Q: The target is 5-carboxymethyl-2-hydroxymuconate isomerase from Gammaproteobacteria.

Target sequence: MPHCIIEYSQELAQELDMKEIMSAVFAGAVESLLFSPTDIKVRATPFTYFTVGNESQTSNNQQRFIHVCCKILSGRNLEQRQELSKLVLSHLNSFAIKSISISVEIVDMERESYNKRVS

Starting minibinder sequence: SNTPEAQAARAARTAELLKGLREVHLGNADTPEKLERALARADEAGVRLLRRIVSLGLITEEQARDHLREHRRLLEKGYRKRLREVRRAAQ

Computed backbone of the complex, before any changes:
Amino acid sequence: MPHCIIEYSQELAQELDMKEIMSAVFAGAVESLLFSPTDIKVRATPFTYFTVGNESQTSNNQQRFIHVCCKILSGRNLEQRQELSKLVLSHLNSFAIKSISISVEIVDMERESYNKRVS
Amino acid sequence: SNTPEAQAARAARTAELLKGLREVHLGNADTPEKLERALARADEAGVRLLRRIVSLGLITEEQARDHLREHRRLLEKGYRKRLREVRRAAQ
Repeated sequence: MPHCIIEYSQELAQELDMKEIMSAVFAGAVESLLFSPTDIKVRATPFTYFTVGNESQTSNNQQRFIHVCCKILSGRNLEQRQELSKLVLSHLNSFAIKSISISVEIVDMERESYNKRVS
Repeated sequence: SNTPEAQAARAARTAELLKGLREVHLGNADTPEKLERALARADEAGVRLLRRIVSLGLITEEQARDHLREHRRLLEKGYRKRLREVRRAAQ
């Protein structure tokens, strides 16, 4: 149960090891203490086409993005969700990345329609 | 409260939370520089996790130091193994 999905500007993989980004997201979810560590799932997908608004339109100032959506089973309160997003972002802030927009959101999943199998 | 049932529940929760130290934080680093960064991040993540578990009163500071020592031992062992593999692959 928590599914942390990372969407990112494709060219970032040329300057970042996305496995390290995934590990940072995982570490933030672990530190929240909301989940069993063995239940946390993280994955990442690149976006070839994207636009990120910025203050500059020059060819030398390309804004990129990393967006994390942590899907969690419903039932946590706002404070818990705020702390989760804050912790995930704090681990991502350890990366020195230029021209970047980093965002984290928490989305409730309907508990009654969620099923899983673990082997 | 301090009933045997409450103590058992806290112990079970603590054991579950401590599984967070067993994650392989070294990732797929393929250079010595990347391995050192991954090691530093794994150490920091462990320190942060244990501080939070202490702040909840689930373990003492002494117990956290013991867990951190073991965590660092395992990280160093994993780091040495991975460093050897990375150097071998660079030949």

A: All structures and binding effects here come from computation rather than measurement.

Q: The first candidate is R48H+R52K, on the binder's second helix. Arg48 rests against the target's Glu31 and His91, with a salt bridge to Glu31 and a hydrogen bond to Ser90. Arg52 bonds to the backbone of target Glu31 and pairs with Glu83. Would this be a stronger or a weaker binder?

A: Far weaker, the prediction suggests. No reliable binding arrangement emerges. Histidine and lysine may lack the reach and multiple hydrogen bond donors that suit arginine to these glutamates.

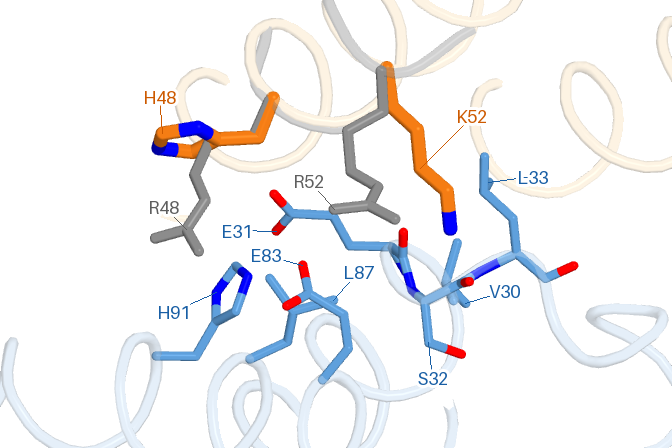
R48H+R52K near target Glu31, Glu83 and His91, with old side chains gray, new ones orange and target residues blue. In every panel, a dashed line is a polar contact in that particular model; some don't hold up in repeat predictions, and the text doesn't count them.

Q: In R37E+R52L, binder Arg37 only grazes target Glu20, while Arg52 holds Glu31 and Glu83. Would it bind more weakly than the parent sequence, or more strongly?

A: Much more weakly, as modelled, with no clear docking position. Leucine cannot form a salt bridge, and the new glutamate may repel target Glu20.

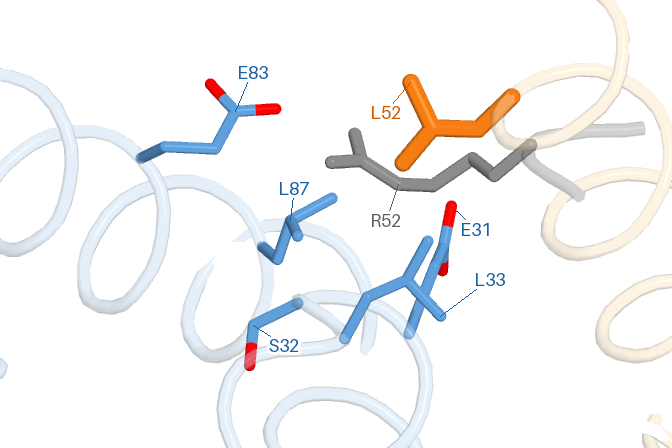
R52L beside target Glu31, Leu33 and Glu83.

Q: Does R37A+R52E, replacing those same arginines near the target's glutamates, reduce affinity?

A: Yes, predicted affinity falls sharply, and the contacts are uncertain. A negative charge at binder position 52 plausibly repels target Glu31 and Glu83.

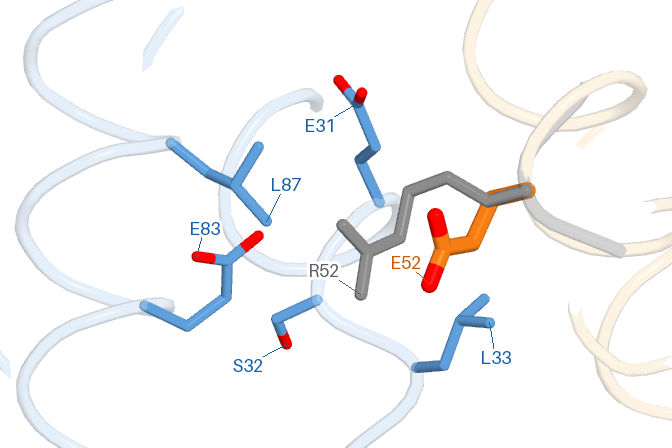
R52E beside target Glu31, Glu83 and Leu87.

Q: Binder Glu16, on the first helix, hydrogen-bonds to target Ser36, while Glu36, on the second helix, has no lasting contact. With E16R+E36R, would binding suffer?

A: Yes, it is expected to suffer badly, with no dependable placement. Losing the serine bond could matter, but so could reversing two charges at once.

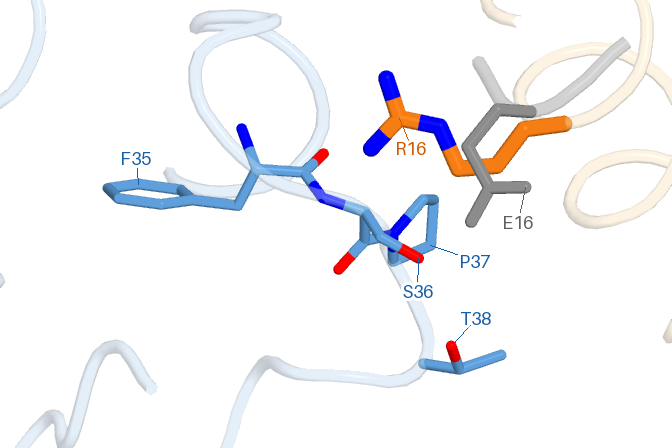
E16R near target Ser36 and Pro37.

Q: L49E+I53A changes the second helix where Leu49 leans on target Val30 and Ile53 brushes target Leu33. Is this a stronger or a weaker candidate?

A: Far weaker by prediction, and its position on the target is unresolved. Adding a charge and trimming a side chain probably spoils the cover over this hydrophobic patch.

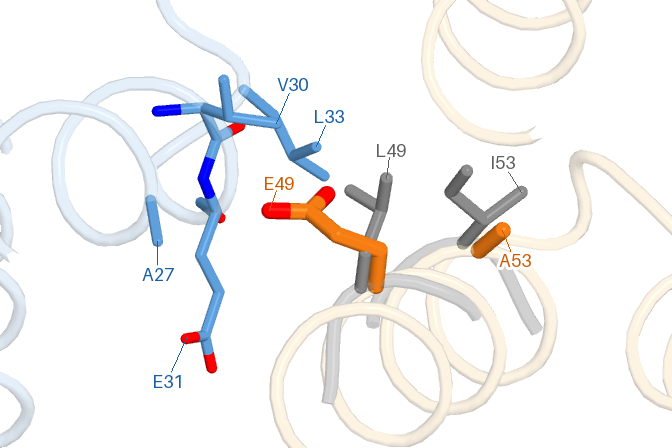
L49E+I53A near target Val30 and Leu33.

Q: In A29E+L56M, the binder's loop residue Ala29 lies just within reach of target Asp17, and Leu56 sits against target Leu33. Weaker than the parent sequence, or stronger?

A: Much weaker, as computed, without a trustworthy complex. Repulsion between the new glutamate and that aspartate is one possibility, though the flexible methionine may contribute.

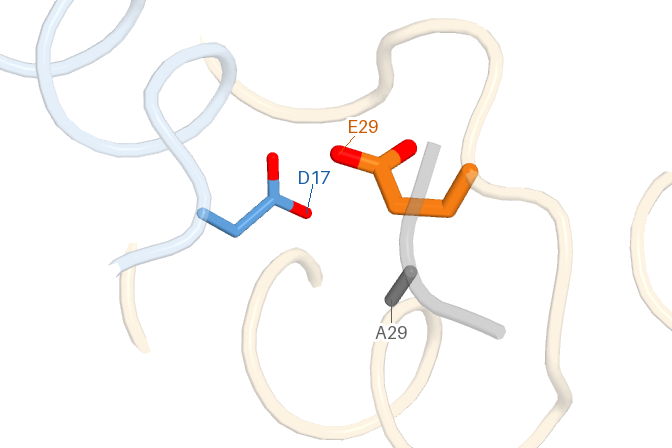
A29E beside target Asp17.

Q: Binder Lys19 touches target Pro37, and Arg52 links target Glu31 and Glu83. Does K19R+R52Q reduce affinity?

A: Yes, the predicted drop is large, and no definite fit appears. The first swap preserves charge, so I suspect the neutral glutamine, which cannot keep the salt bridge, but the effects aren't separated.

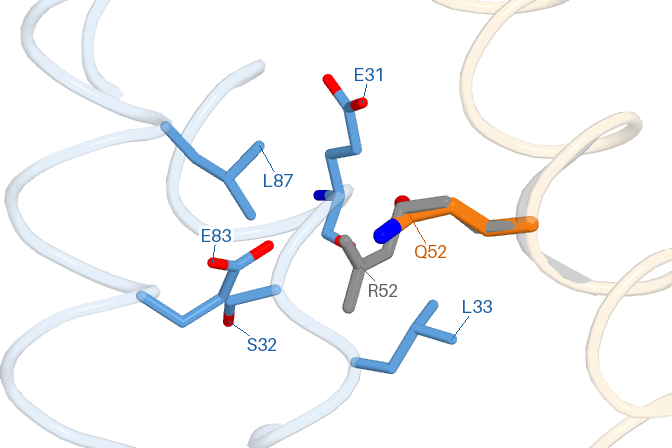
R52Q near target Glu31 and Glu83.

Q: K19E+R48S replaces that lysine by target Pro37 and the arginine by target Glu31, Ser90 and His91. Would binding suffer?

A: Yes, modelled binding suffers heavily, leaving the new contacts unknown. Serine is probably too short to span the arginine's partners, and the charge reversal may add a cost.

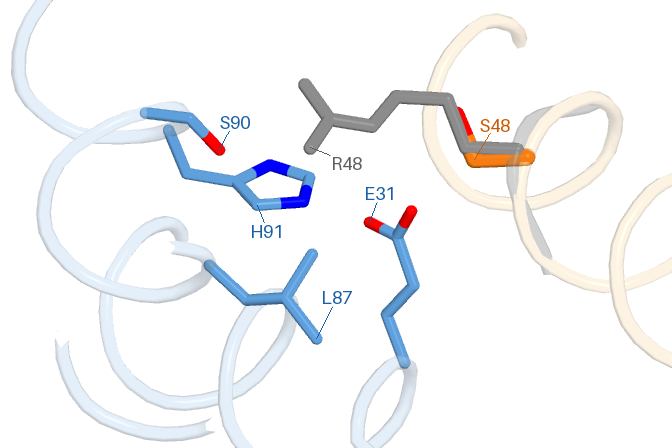
R48S near target Glu31, Ser90 and His91.

Q: In N28H+R52K, binder Asn28 rests on target Lys19, and Arg52 again holds target Glu31 and Glu83. A stronger or a weaker candidate?

A: Weaker, the prediction says. Binder His28 still touches target Lys19 and adds a backbone hydrogen bond to it. Lys52 keeps the arginine's bond and salt bridge and also meets target Leu33. These contacts don't explain the decline.

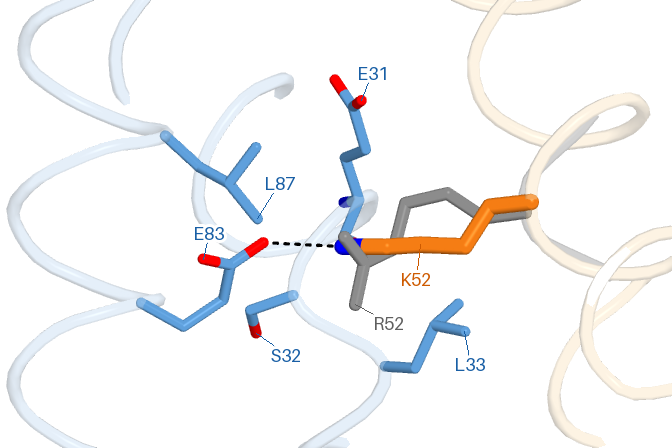
R52K beside target Glu31, Leu33 and Glu83.

Q: N28E+R48Y changes the asparagine against target Lys19 and the arginine paired with target Glu31. Would it bind more weakly or more strongly?

A: It is predicted to bind far more weakly, with no settled orientation. Glutamate might suit a nearby lysine, but bulky, neutral tyrosine probably cannot stand in for the arginine.

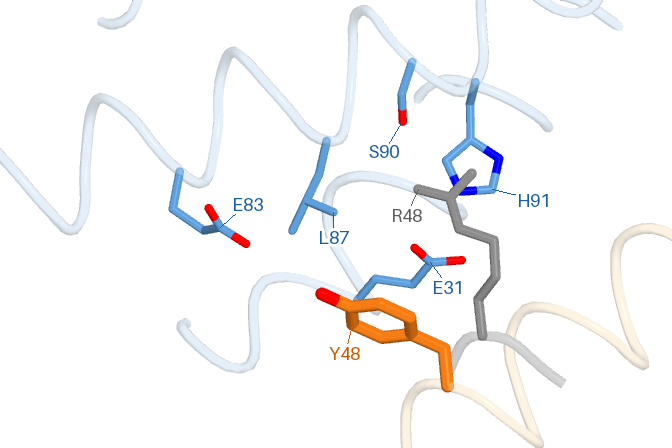
R48Y near target Glu31, Ser90 and His91.

Q: Binder Glu23 lies against target Phe26, and Arg52 engages target Glu31 and Glu83. Does E23Y+R52Y reduce affinity?

A: Yes, computed affinity drops steeply, and the geometry is unclear. Any aromatic contact gained with target Phe26 may be outweighed by losing the positive charge at binder position 52.

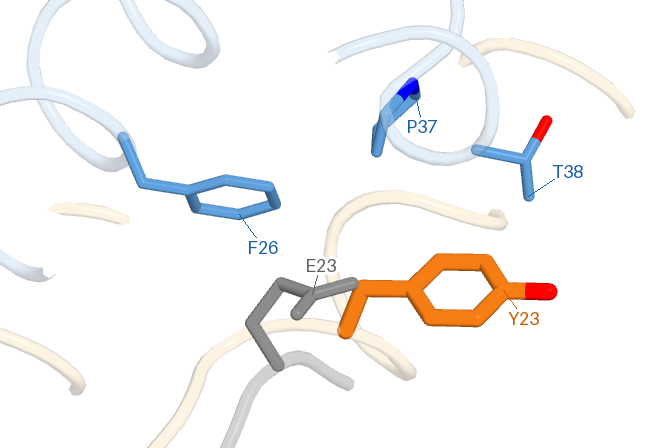
E23Y near target Phe26 and Pro37.

Q: Binder Gly20 skims target Val30 and Pro37, while Ala45 skims target Ala27 and His91. With G20P+A45G, would binding suffer?

A: Yes, severely in the prediction, which finds no convincing fit. Proline breaks helices and glycine loosens them, so both binder helices may be compromised.

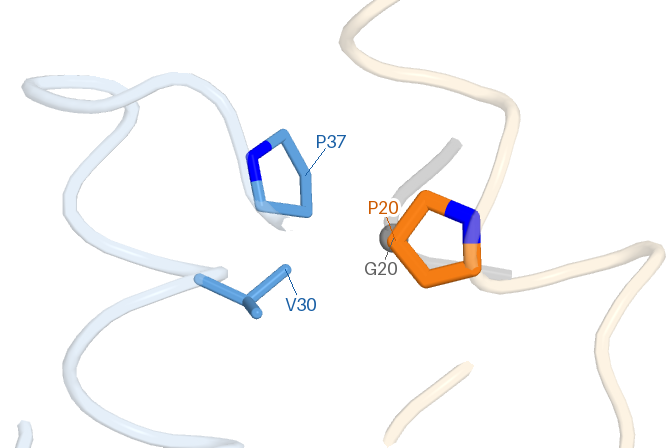
G20P near target Val30 and Pro37.

Q: L17A+E23Q alters the first helix, where Leu17 contacts target Leu33 and Glu23 contacts target Phe26. A stronger or a weaker candidate?

A: Stronger, as predicted, so it becomes the parent sequence. Binder Ala17 only brushes target Val30, Leu33 and Pro37, and Gln23 has no persistent partner. Binder Arg13 now bonds to the backbone of target Leu33 and touches Leu34 and Phe35. Meanwhile, binder Lys19 and Leu56 lose their packing, and Arg41 loses its salt bridge to target Glu20. A smaller side chain or one less charge may let the helix settle differently, but neither swap can be credited alone.

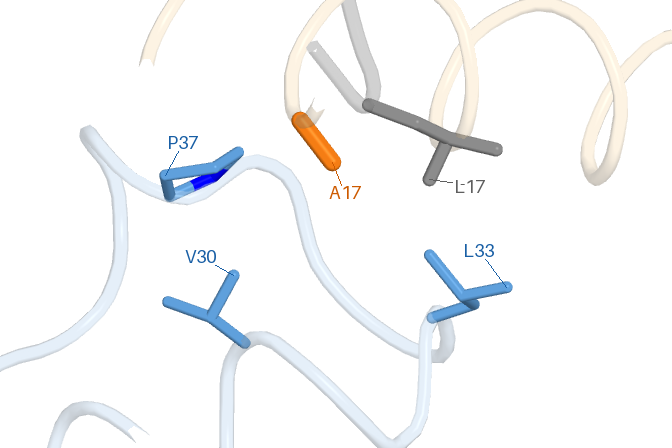
L17A near target Val30, Leu33 and Pro37.

Q: In this parent sequence, Glu16 lightly touches target Ser36 and Pro37, and Arg48 bonds to target Glu31, Ser90 and His91. Would E16V+R48T bind more weakly or more strongly?

A: Much more weakly, by the computation, with no reliable contacts to inspect. Threonine likely cannot reach the arginine's partners, and both new residues are beta-branched, which helices tend to disfavor.

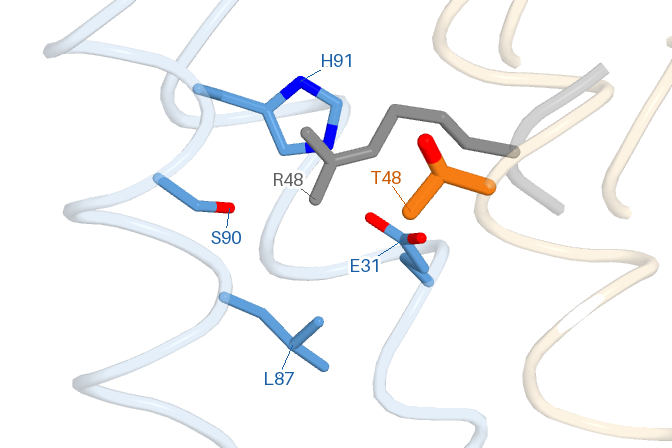
R48T near target Glu31, Ser90 and His91.

Q: Binder Arg13 meets target Leu33 through Phe35, and Leu49 rests on target Val30. Does R13E+L49I reduce affinity?

A: Yes, a large loss is predicted, and the binder has no assured position. Glutamate cannot donate a hydrogen bond to a backbone carbonyl as arginine can, which may be part of the cause.

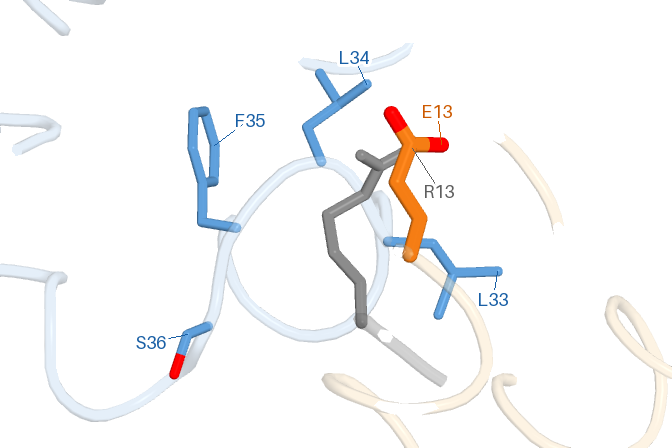
R13E near target Leu33, Leu34 and Phe35.

Q: With R13S+L49I, changing the same residues by target Leu33 and Val30, would binding suffer?

A: Yes, predicted binding suffers, though less. Binder Ser13 keeps the backbone bond and touches target Leu33 and Phe35, but not Leu34. Ile49 meets target Val30, Glu31 and Leu33. Since both candidates share L49I, serine appears better tolerated than glutamate at position 13. The contacts don't clearly explain the shortfall against the parent sequence.

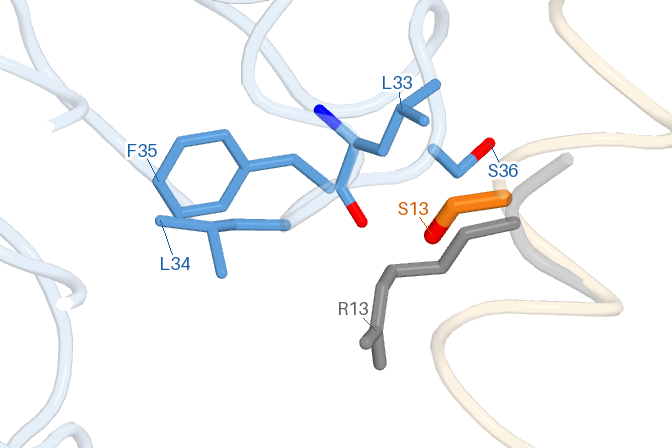
R13S near target Leu33, Leu34 and Phe35.

Q: R48P+R52G replaces the arginines that together contact target Glu31, Glu83, Leu87, Ser90 and His91. A stronger or a weaker candidate?

A: Far weaker, as modelled, with no credible docking. Neither replacement can form a salt bridge, and both probably destabilize the second helix.

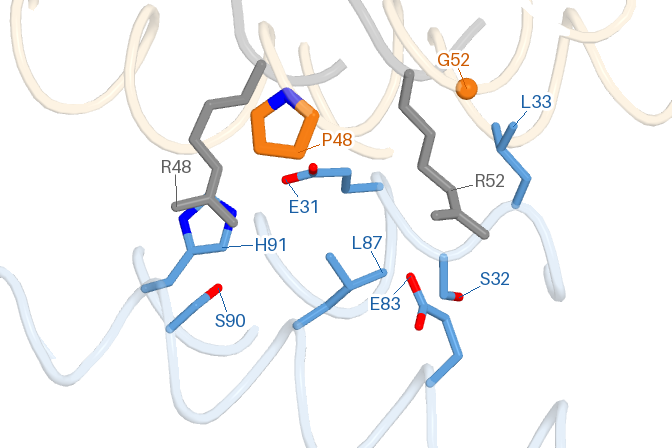
R48P+R52G near target Glu31, Glu83 and His91.

Q: Neither Gly20 on the parent sequence's first helix nor Leu39 on its second keeps a regular target contact. Would G20A+L39E bind more weakly or more strongly?

A: Far more strongly, the prediction says, so both swaps are kept. Binder Ala20 nestles against target Phe26 and Pro37, while Glu39 has no steady partner. Binder Leu21 gains target Ala27 and Val30, Glu16 gains target Pro37, and Arg13 loses its contacts. Alanine plausibly fills a small gap and steadies the helix, although an indirect contribution from L39E cannot be excluded.

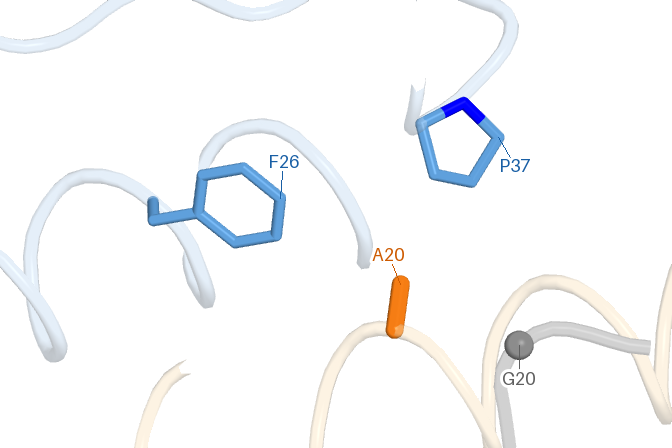
G20A beside target Phe26 and Pro37.

Q: Which design comes out best overall?

A: The one carrying L17A+G20A+E23Q+L39E, predicted to bind far better than the start.

Final sequence: SNTPEAQAARAARTAEALKALRQVHLGNADTPEKLERAEARADEAGVRLLRRIVSLGLITEEQARDHLREHRRLLEKGYRKRLREVRRAAQ

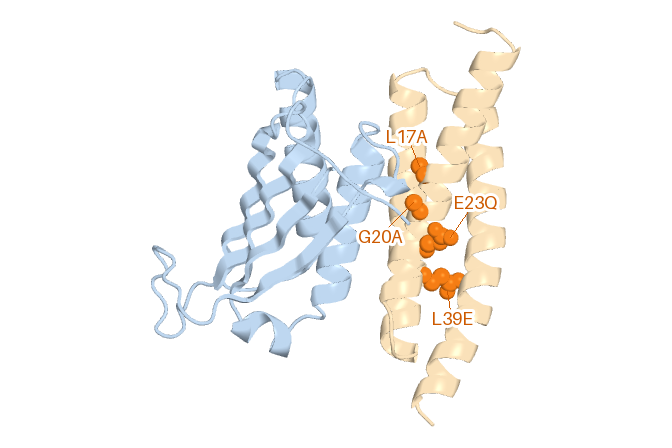
The whole final complex, with the target pale blue, the binder pale orange and side chains that differ from the start as orange spheres.

Q: What does this target want from a binder?

A: The predictions favor arginines at binder positions 48 and 52, long and positive enough to pair with target Glu31 and Glu83 while bonding to nearby groups. Every candidate replacing either fares worse, though always with two swaps at once. On the same helix, Lys34 and Arg37 pair with target Asp17 and Glu20, and Arg41 meets target Ser94 and Phe95.

They also favor a close nonpolar fit: binder Ala20 against target Phe26 and Pro37, Leu21 against target Ala27 and Val30, and Ile53 against target Leu33. Binder Val24, His25 and Asn28 gather around target Ser23. Small alanines at binder positions 17 and 20 each accompany a gain, so more bulk is not necessarily better.

The paired swaps argue against acidic residues facing the target's carboxylates, charge at binder position 49, glutamate at position 13, and new prolines or glycines within the helices.